# Reshaping a Minibinder for a Plant SCP Domain, Round by Round

A tryptophan in a surface loop, flanked by an asparagine and a leucine, was the most distinctive feature of the site. The target was an SCP domain-containing protein from *Prunus*, and the binder was a minibinder of 74 residues.

Target sequence: MGSVAKFLLAFLCINIWPQATEALRFQFRVQTANAHDFLRVHNNARKQIGLPPLEWDEKLAEFARHTANLRAVSGCGMIHSNGPYGENIFWGGGKQLWGGRFAVKSWSHEKKFYNHKTNSCVPGHMCGHYTQIVWKDTKRVGCARAACTNGGGHLIICNYDPPGNWLGEKPY

Starting binder sequence: MTEAEREVLRLLEEGDPRVREIFESFPPEVRASVVRLFRRPFVNGREYTVEELAAAFGMTPEQLLELVRREKAR

Here is the predicted structure of the unmutated complex.
């Protein structure tokens, strides 16, 4: 009986290893799908104005993931990182499964409030998410999504390098 | 966000006229950090215009933009 119990515990530990491998494969598929969705919507917005596409950068995605995970467990606030990158933050509440395509489309729709001739935004609106997406000198993007604890929704963060939105400069 | 960055944002939100003097008292690397903060869309829950920031700092828009260019190059 004691020897069998020791073997069962060892088998349970061994059996956990295959589940960890399967979870790792699942995470890889989800991460790859999320990257494609994020990147495509960014590059659709850039193509509309003749800019070259952004490239996905896994270091930027890891940075965004770290920030999103920290915020998700500490109240899910839209609080910017202290990093050297450009940064867009989205939060969506309720029961909806907020996705990367929706967040980036929401940011891109700020274009309708942006006046390129004057480099200004309609008062009372925001344009800085759009202008970062279409920042001509930005080359790379990385994004992540985190679920807020206790049903508080989702955070979606994208980081950009080189950073855009320099005061007084036009995005394009 | 650093303590210096938080102080500048608080002074801006309150409309405190000392924001320029306090900003100029910072070491160069801290000033650069503060200037880079204004790249974010949600500073104090809103976007600041060049004109608003210039007024808060007691500068012309042209003076503010020159400051930003200098700090960007650092």
């Amino acid at each position: 009986m004691g020897s069998v119990a020791k073997f069962l515990l060892a088998f349970l530990c061994i059996n956990i290893w295959p589940q960890a491998t399967e979870a790792l494969r699942f995470q890889f598929r989800v991460q790859t799908a999320n990257a494609h969705d994020f990147l495509r919507v960014h590059n659709n917005a850039r193509k509309q104005i003749g800019l070259p596409p952004l490239e996905w950068d896994e270091k930027l995605a890891e940075f965004a993931r770290h920030t999103a995970n920290l915020r998700a467990v500490s109240g899910c606030g839209m609080i910017h990182s202290n990093g050297p990158y450009g940064e867009n933050i989205f939060w969506g509440g309720g029961k909806q499964l907020w996705g990367g395509r929706f967040a980036v489309k929401s940011w891109s729709h700020e274009k309708k409030f942006y006046n390129h001739k004057t480099n200004s935004c309609v008062p009372g609106h925001m344009c800085g998410h759009y202008t970062q997406i279409v920042w001509k000198d930005t080359k790379r993007v990385g994004c992540a999504r985190a679920a807020c604890t206790n049903g508080g929704g989702h955070l979606i963060i994208c980081n950009y390098d080189p950073p855009g939105n320099w005061l007084g400069e036009k995005p394009y | 966000m650093t303590e210096a960055e938080r102080e500048v944002l608080r002074l801006l939100e309150e409309g405190d006229p000392r924001v320029r003097e306090i900003f100029e008292s910072f070491p160069p690397e801290v000033r650069a950090s503060v200037v880079r903060l204004f790249r974010r869309p949600f500073v104090n829950g809103r976007e600041y215009t060049v004109e608003e920031l210039a007024a808060a700092f007691g500068m012309t828009p042209e003076q503010l933009l020159e400051l930003v260019r200098r700090e960007k190059a650092r």

That tryptophan was the target's Trp166, with Asn165 and Leu167 beside it. In the starting model, the binder's Arg39 packed against Asn165 and Trp166, while Val50, Leu53, Leu64, Leu65 and Val68 gathered around Leu167. Lys72 packed on Trp166 and paired its charge with the target's Glu169. Across the site, the binder's loop residues Arg40, Pro41, Phe42 and Glu47 met the target's His80, Gly128, Met126 and Cys127.

Every structure and every outcome below was computed from modelled complexes, not measured, so whether any of these designs really binds is unknown. Each round applied one or two mutations to the parent, meaning the best design so far.

## 1. p.Phe38Trp and p.Glu47Ile

Phe38, in the binder's third helix, only grazed the target's Asn165. Glu47, in a loop, used its side chain to hydrogen-bond the backbone of the target's Cys127. Together, p.Phe38Trp and p.Glu47Ile were predicted to yield a looser binder of the target, so the parent stayed as it was. Neither new side chain was placed confidently, so no new contacts could be read. A plausible reason is polarity: isoleucine cannot make the side-chain hydrogen bond that glutamate made. The wider ring at 38 may also have contributed.

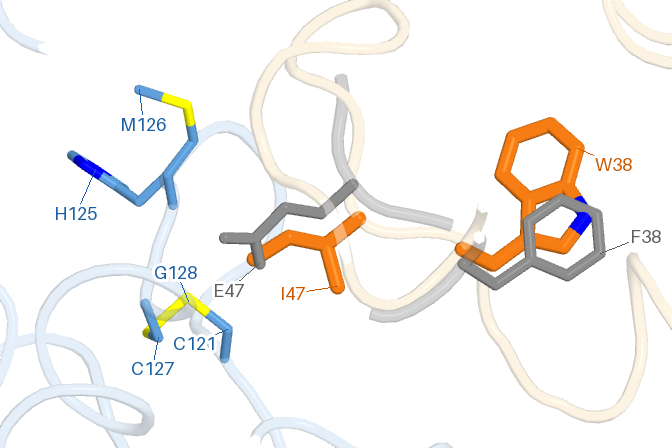
Close-up of p.Glu47Ile and p.Phe38Trp laid onto the earlier pose, with the old side chains gray, the new ones orange and the target's Cys121, His125, Met126, Cys127 and Gly128 blue. Each close-up shows one of several predicted models, with close polar atoms joined by dashes; only those that persist from model to model count as bonds in the text.

## 2. p.Glu24Gln and p.Arg46Lys

Glu24 sat in the second helix and Arg46 in the loop just before Glu47. Neither had a steady contact with the target. The affinity conferred by this pair was predicted to exceed that of the parent by a large margin, and both mutations were carried forward. The new residues still made no steady contact themselves. Elsewhere, the binder's Phe38 now packed on the target's Leu167, and Arg40 packed on Glu87 and hydrogen-bonded the backbone of Tyr85, while Leu64 let go of Leu167. The contacts do not show how two residues away from the target brought this about.

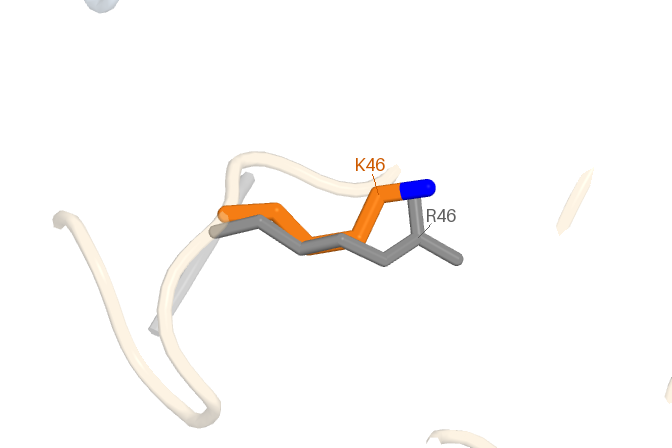
Close-up of p.Arg46Lys, with no target residue near enough to be drawn.

## 3. p.Pro41Thr and p.Glu47Ile

In the new parent, Pro41 packed on the target's Gly128 and His129, and its backbone hydrogen-bonded His80. Glu47 packed on Met126 and Cys127, and its side chain reached the backbone of Cys127 and Gly128. Within the binder, the p.Pro41Thr and p.Glu47Ile changes were predicted to decrease affinity for the target greatly, and the parent was kept. The whole pose shifted: Thr41 now bonded backbone to backbone with Asn165, and Ile47 merely brushed Cys121 and Cys127. Losing glutamate's polar, charged group probably hurt, though the pair cannot be separated here.

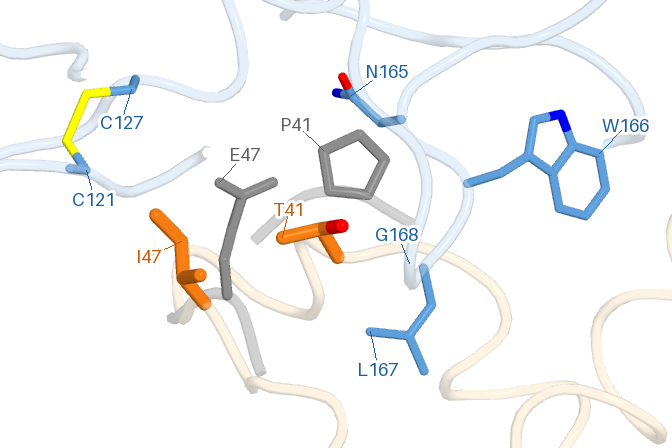
Close-up of p.Pro41Thr and p.Glu47Ile, the old binder laid onto the new pose, beside the target's Cys121, Cys127, Asn165, Trp166, Leu167 and Gly168.

## 4. p.Arg39Asn and p.Lys72Glu

Arg39 packed on the target's Pro163, Asn165 and Trp166, with its backbone bonded to Asn165. Lys72, in the fifth helix, packed on Trp166 and Glu169 and formed a salt bridge with Glu169. Scoring p.Arg39Asn with p.Lys72Glu suggested much poorer predicted binding to the target, and the parent stood. No confident placement came back for either new residue. Charge offers a likely reason: at 72, a glutamate would face the target's own glutamate, replacing attraction with repulsion. What the asparagine did could not be told from this round.

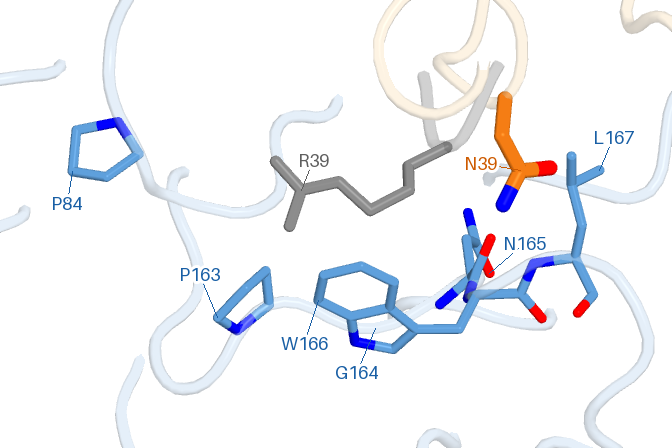
Close-up of p.Arg39Asn laid onto the earlier pose, beside the target's Pro84, Pro163, Gly164, Asn165, Trp166 and Leu167.

## 5. p.Arg40Gln

This mutation came alone. Arg40, in the loop after the third helix, packed on the target's His80 and Glu87, made a salt bridge with Glu87, and hydrogen-bonded the backbone of Ser81, Gly83 and Tyr85. Carrying p.Arg40Gln, the binder was predicted to be improved in binding relative to the parent, and it became the new parent. Gln40 still packed on His80 and Glu87, and its side chain bonded the backbone of Tyr85 and Glu87. Phe42 gained Met78, while Met1 lost Asn82 and Phe38 lost Leu167. A salt bridge had been given up, so the contacts do not explain the gain. They show only that an uncharged polar side chain could serve here.

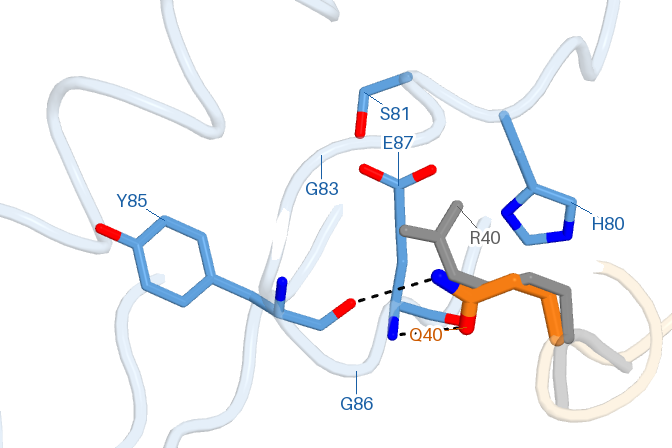
Close-up of p.Arg40Gln beside the target's His80, Ser81, Gly83, Tyr85, Gly86 and Glu87.

## 6. p.Leu37Ala and p.Lys72Ile

Leu37, in the third helix, barely reached the target's Asn82, whereas Lys72 kept its packing and its salt bridge with Glu169. The double mutant p.Leu37Ala, p.Lys72Ile was predicted to be a much looser binder of the target, and it was set aside. Neither new side chain was confidently placed. Isoleucine carries no charge to pair with Glu169, which is the likelier cause, although the smaller residue at 37 cannot be cleared.

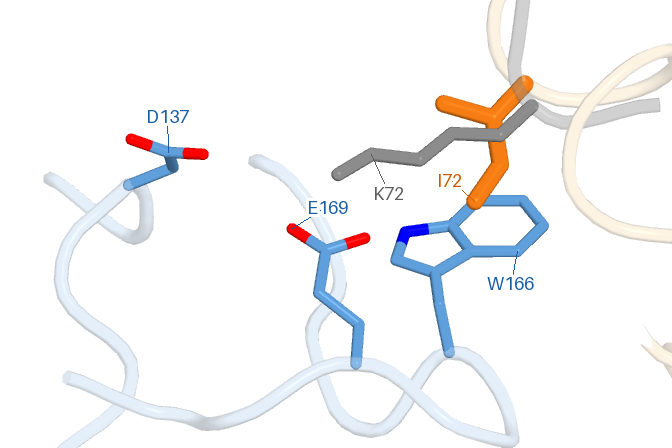
Close-up of p.Lys72Ile laid onto the earlier pose, beside the target's Asp137, Trp166 and Glu169.

## 7. p.Glu47Ser and p.Val50Trp

Glu47 packed on the target's Met126 and hydrogen-bonded the backbone of Cys127 and Gly128. Val50, in the fourth helix, packed on Leu167. The affinity conferred by p.Glu47Ser with p.Val50Trp was predicted to trail far behind that of the parent, which was retained. The model gave no trustworthy contacts for either replacement. Size may be the reason on both counts: serine is much shorter than glutamate, and tryptophan much bulkier than valine.

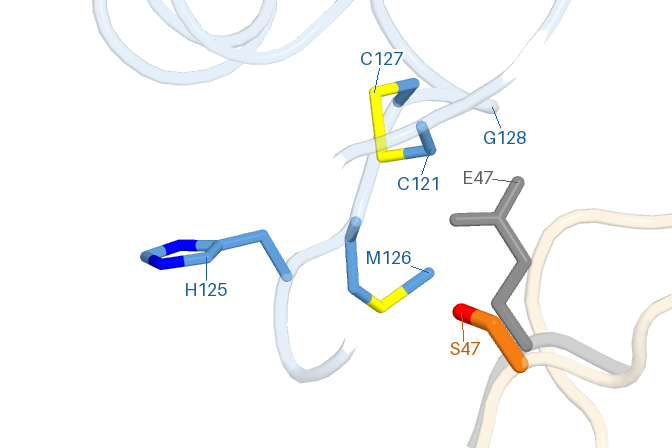
Close-up of p.Glu47Ser laid onto the earlier pose, beside the target's Cys121, His125, Met126, Cys127 and Gly128.

## 8. p.Phe42His and p.Leu67Ile

Phe42, in the loop, packed on the target's Met78 and Met126. Leu67, in the fifth helix, had no steady target contact. Within the binder, the p.Phe42His and p.Leu67Ile changes were predicted to increase affinity for the target, and both were carried forward. His42 kept Met126 but not Met78, Ile67 still touched nothing steadily, and Phe38 again packed on Leu167. Those contacts do not settle why the design improved, or which mutation deserved the credit.

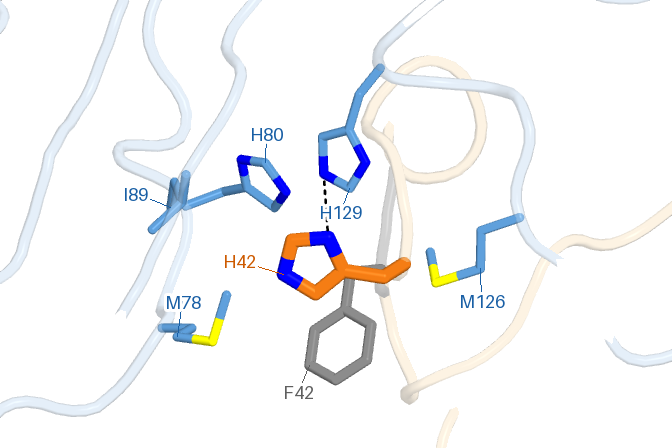
Close-up of p.Phe42His beside the target's Met78, His80, Ile89, Met126 and His129.

## 9. p.Gln40Asn and p.Glu71Met

Gln40 packed on the target's His80 and bonded the backbone of Tyr85 and Glu87 through its side chain. Glu71, in the fifth helix, just grazed Trp166. Scoring p.Gln40Asn with p.Glu71Met suggested much poorer predicted binding to the target, so the parent was unchanged. Neither new residue could be positioned with confidence. Asparagine has the same amide group as glutamine on a shorter side chain, so reach may have been the problem, with methionine's share unknown.

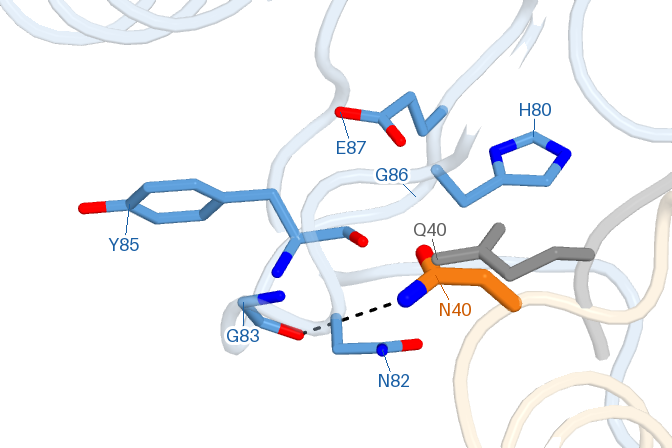
Close-up of p.Gln40Asn beside the target's His80, Asn82, Gly83, Tyr85, Gly86 and Glu87.

## 10. p.Arg39Phe and p.Pro41Thr

Arg39 still packed on the target's Pro163, Asn165 and Trp166, its backbone bonded to Asn165. Pro41 packed on Gly128 and His129, its backbone bonded to His80. Carrying p.Arg39Phe and p.Pro41Thr, the binder was predicted to be badly impaired in binding relative to the parent, and neither mutation was kept. The new contacts could not be read reliably. Phenylalanine brings an aromatic ring but no polar group for this partly polar surface, which may have counted against it. The threonine is equally open to blame.

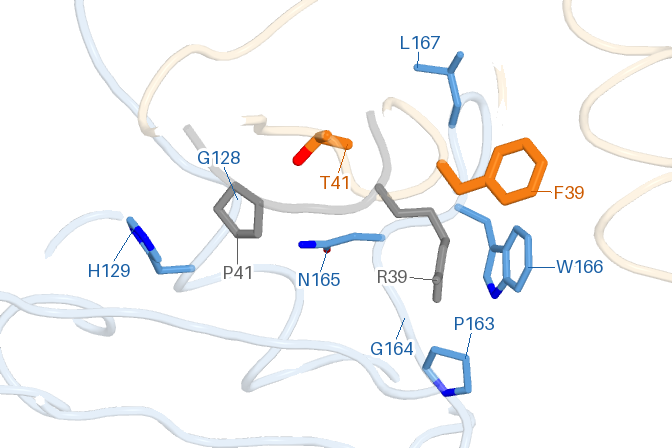
Close-up of p.Arg39Phe and p.Pro41Thr beside the target's Gly128, His129, Pro163, Gly164, Asn165, Trp166 and Leu167.

## 11. p.Gln40Trp and p.Lys72Gln

Gln40 held its place against the target's His80 and the backbone of Tyr85 and Glu87, and Lys72 its salt bridge with Glu169. The p.Gln40Trp, p.Lys72Gln pair was predicted to yield a much looser binder of the target, and the parent remained. Neither side chain received a dependable position. Glutamine is polar but uncharged, so it could not replace the lysine's charge pairing. The large ring at 40 may have done harm as well.

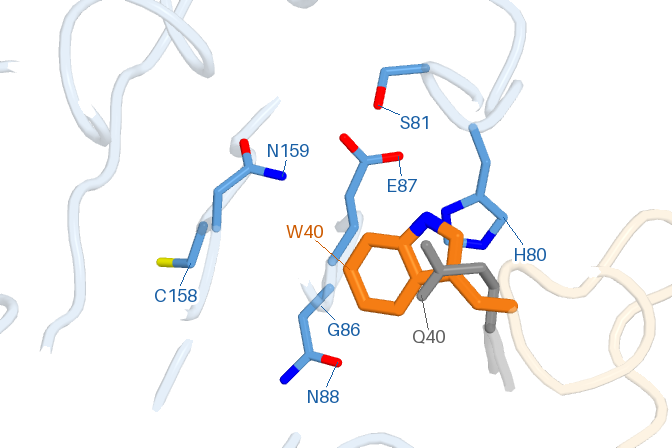
Close-up of p.Gln40Trp laid onto the earlier pose, beside the target's His80, Ser81, Gly86, Glu87, Asn88, Cys158 and Asn159.

## 12. p.Met1Asn and p.Arg39Thr

Met1, at the start of the chain, brushed the target's Asn82. Arg39 packed on Pro163, Asn165 and Trp166 and held Asn165 through its backbone. The affinity conferred by p.Met1Asn with p.Arg39Thr was predicted to trail far behind that of the parent, which was kept. Thr39 still packed on Asn165 and Trp166, but Pro163 and the backbone bond were gone. Asn1 touched nothing steadily, and Phe38 lost Leu167. Threonine's smaller size probably left less to hold this loop.

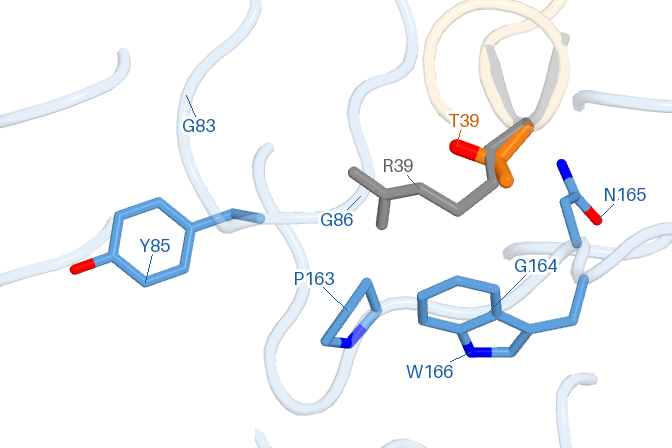
Close-up of p.Arg39Thr beside the target's Gly83, Tyr85, Gly86, Pro163, Gly164, Asn165 and Trp166.

## 13. p.Leu37Phe and p.Glu47Trp

Leu37 grazed the target's Asn82. Glu47 packed on Met126 and Cys127 and hydrogen-bonded the backbone of Cys127. Within the binder, the p.Leu37Phe and p.Glu47Trp changes were predicted to decrease affinity for the target greatly, and the parent stayed. Trp47 packed on Asn119, Cys127 and Thr131, Phe37 had no steady contact, and the pose moved. Arg39 lost Pro163 and its backbone bond to Asn165, taking one with Leu167 instead. Tryptophan's bulk may have forced the shift.

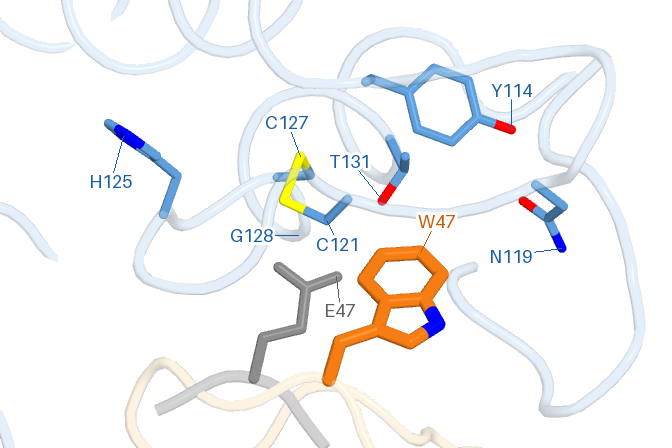
Close-up of p.Glu47Trp beside the target's Tyr114, Asn119, Cys121, His125, Cys127, Gly128 and Thr131.

## 14. p.Arg39Asn and p.His42Asn

Arg39 packed on the target's Pro163, Asn165 and Trp166, with its backbone bonded to Asn165, and His42 packed on Met126. Scoring p.Arg39Asn with p.His42Asn suggested better predicted binding to the target, and both mutations entered the parent. Asn39 kept the backbone bond and its packing on Asn165 and Trp166, and its side chain added a hydrogen bond to the backbone of Leu167. Asn42 still packed on Met126, though Phe38 and Leu53 lost Leu167. The small polar amide at 39 plausibly helped, but the credit belongs to the pair.

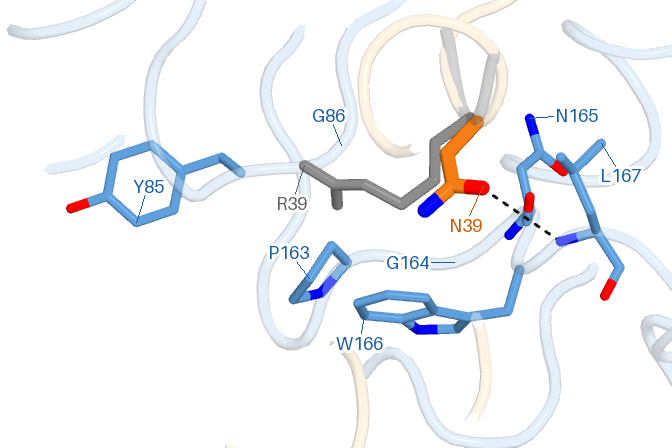
Close-up of p.Arg39Asn beside the target's Tyr85, Gly86, Pro163, Gly164, Asn165, Trp166 and Leu167.

## 15. p.Val50Ala and p.Lys72Glu

Val50 packed on the target's Leu167, and Lys72 on Trp166 and Glu169, with its salt bridge to Glu169. Carrying p.Val50Ala and p.Lys72Glu, the binder was predicted to be badly impaired in binding relative to the parent, which went on unaltered. Neither residue had a confident position. Like charges at 72 and Glu169 again offer the simplest explanation, while alanine's smaller surface against Leu167 may have added to the loss.

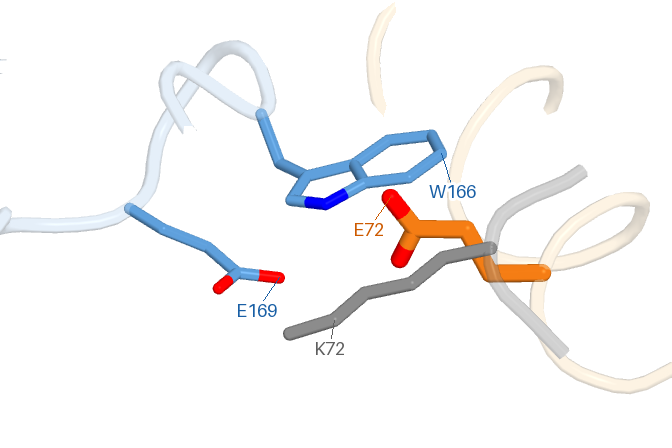
Close-up of p.Lys72Glu laid onto the earlier pose, beside the target's Trp166 and Glu169.

## 16. p.Glu5Leu and p.Arg36Gln

Glu5, in the first helix, brushed the target's Asn82, and Arg36, in the third, brushed Gly83. The p.Glu5Leu, p.Arg36Gln design was predicted to bind the target about as well as the parent, and the parent was left in place. Leu5 still grazed Asn82, Gln36 now skimmed Trp166, and Gln40 gained packing on Gly86. Both positions lay at the margin of the contact surface, which probably explains why changing their charge mattered so little.

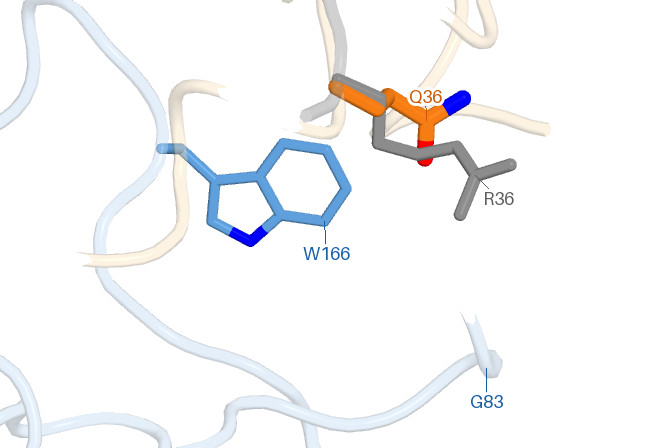
Close-up of p.Arg36Gln beside the target's Gly83 and Trp166.

## 17. p.Lys46Phe

Another lone mutation. Lys46, in the loop beside Glu47, only skimmed the target's Met126. The affinity conferred by p.Lys46Phe was predicted to trail far behind that of the parent, so it was not adopted. Phe46 packed on Tyr114, Asn119, Ser120, Cys121, Cys127 and Thr131, and the pose shifted. Asn39 lost its backbone bond to Asn165, Asn42 lost Met126, and Glu47 lost its packing on Cys127. The bulky aromatic ring probably won its own contacts at the expense of its neighbors'.

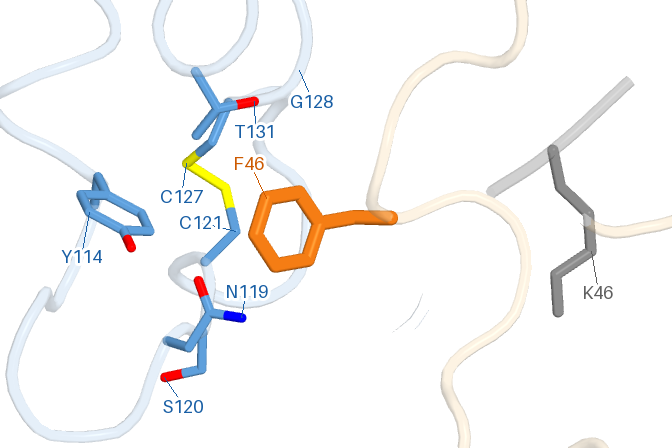
Close-up of p.Lys46Phe, the old binder laid onto the new pose, beside the target's Tyr114, Asn119, Ser120, Cys121, Cys127, Gly128 and Thr131.

The best design overall was therefore the parent set in round 14, predicted to bind far better than the starting binder. It carried p.Glu24Gln, p.Arg39Asn, p.Arg40Gln, p.Phe42Asn, p.Arg46Lys and p.Leu67Ile.

Final binder sequence: MTEAEREVLRLLEEGDPRVREIFQSFPPEVRASVVRLFNQPNVNGKEYTVEELAAAFGMTPEQLLEIVRREKAR

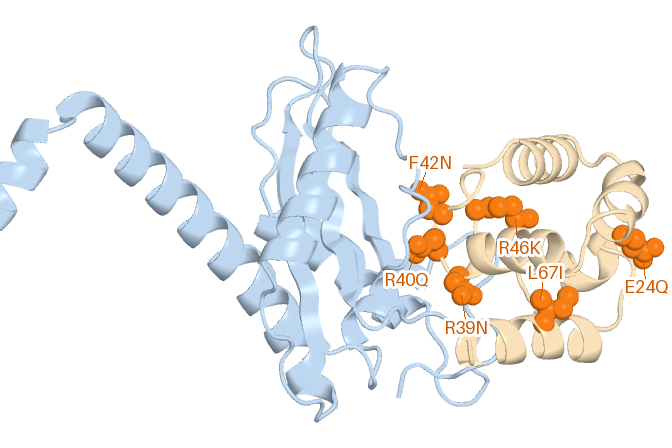
The whole final complex, with the target pale blue, the binder pale orange and the side chains that differ from the start shown as orange spheres.

## What this target wants from a binder

The predictions favored a positive charge at binder position 72, facing the target's Glu169 beside Trp166. Glutamate, isoleucine and glutamine all fared far worse there, though always with a second mutation. They also favored glutamate at 47, whose side chain reached the backbone of Cys127 and Gly128. Isoleucine, serine and tryptophan all accompanied losses, again never alone.

At 40, glutamine beat arginine in a clean, single-mutation test. Asparagine and tryptophan did poorly there, each in company. At 39, asparagine belonged to a winning pair and, earlier, to a losing pair that also reversed the charge at 72. It looked suitable, but was not proven on its own. Phenylalanine and threonine at 39 appeared only in losing pairs. Proline at 41 was worth keeping, since both pairs containing threonine there fell far behind.

Around Leu167, the model relied on Val50, Leu65 and Val68, which argues for modest hydrophobic side chains. Both tryptophan and alanine at 50 came with losses, but each had a suspect partner. At 42, histidine and then asparagine each arrived in an improved pair, so a large hydrophobic ring was not required beside Met126.

The clearest thing to avoid was a bulky aromatic at 46, which alone shifted the pose and cost much of the predicted affinity. New contacts were no guarantee of a better design: the predictions favored mutations that left the contacts at 39, 47 and 72 in place.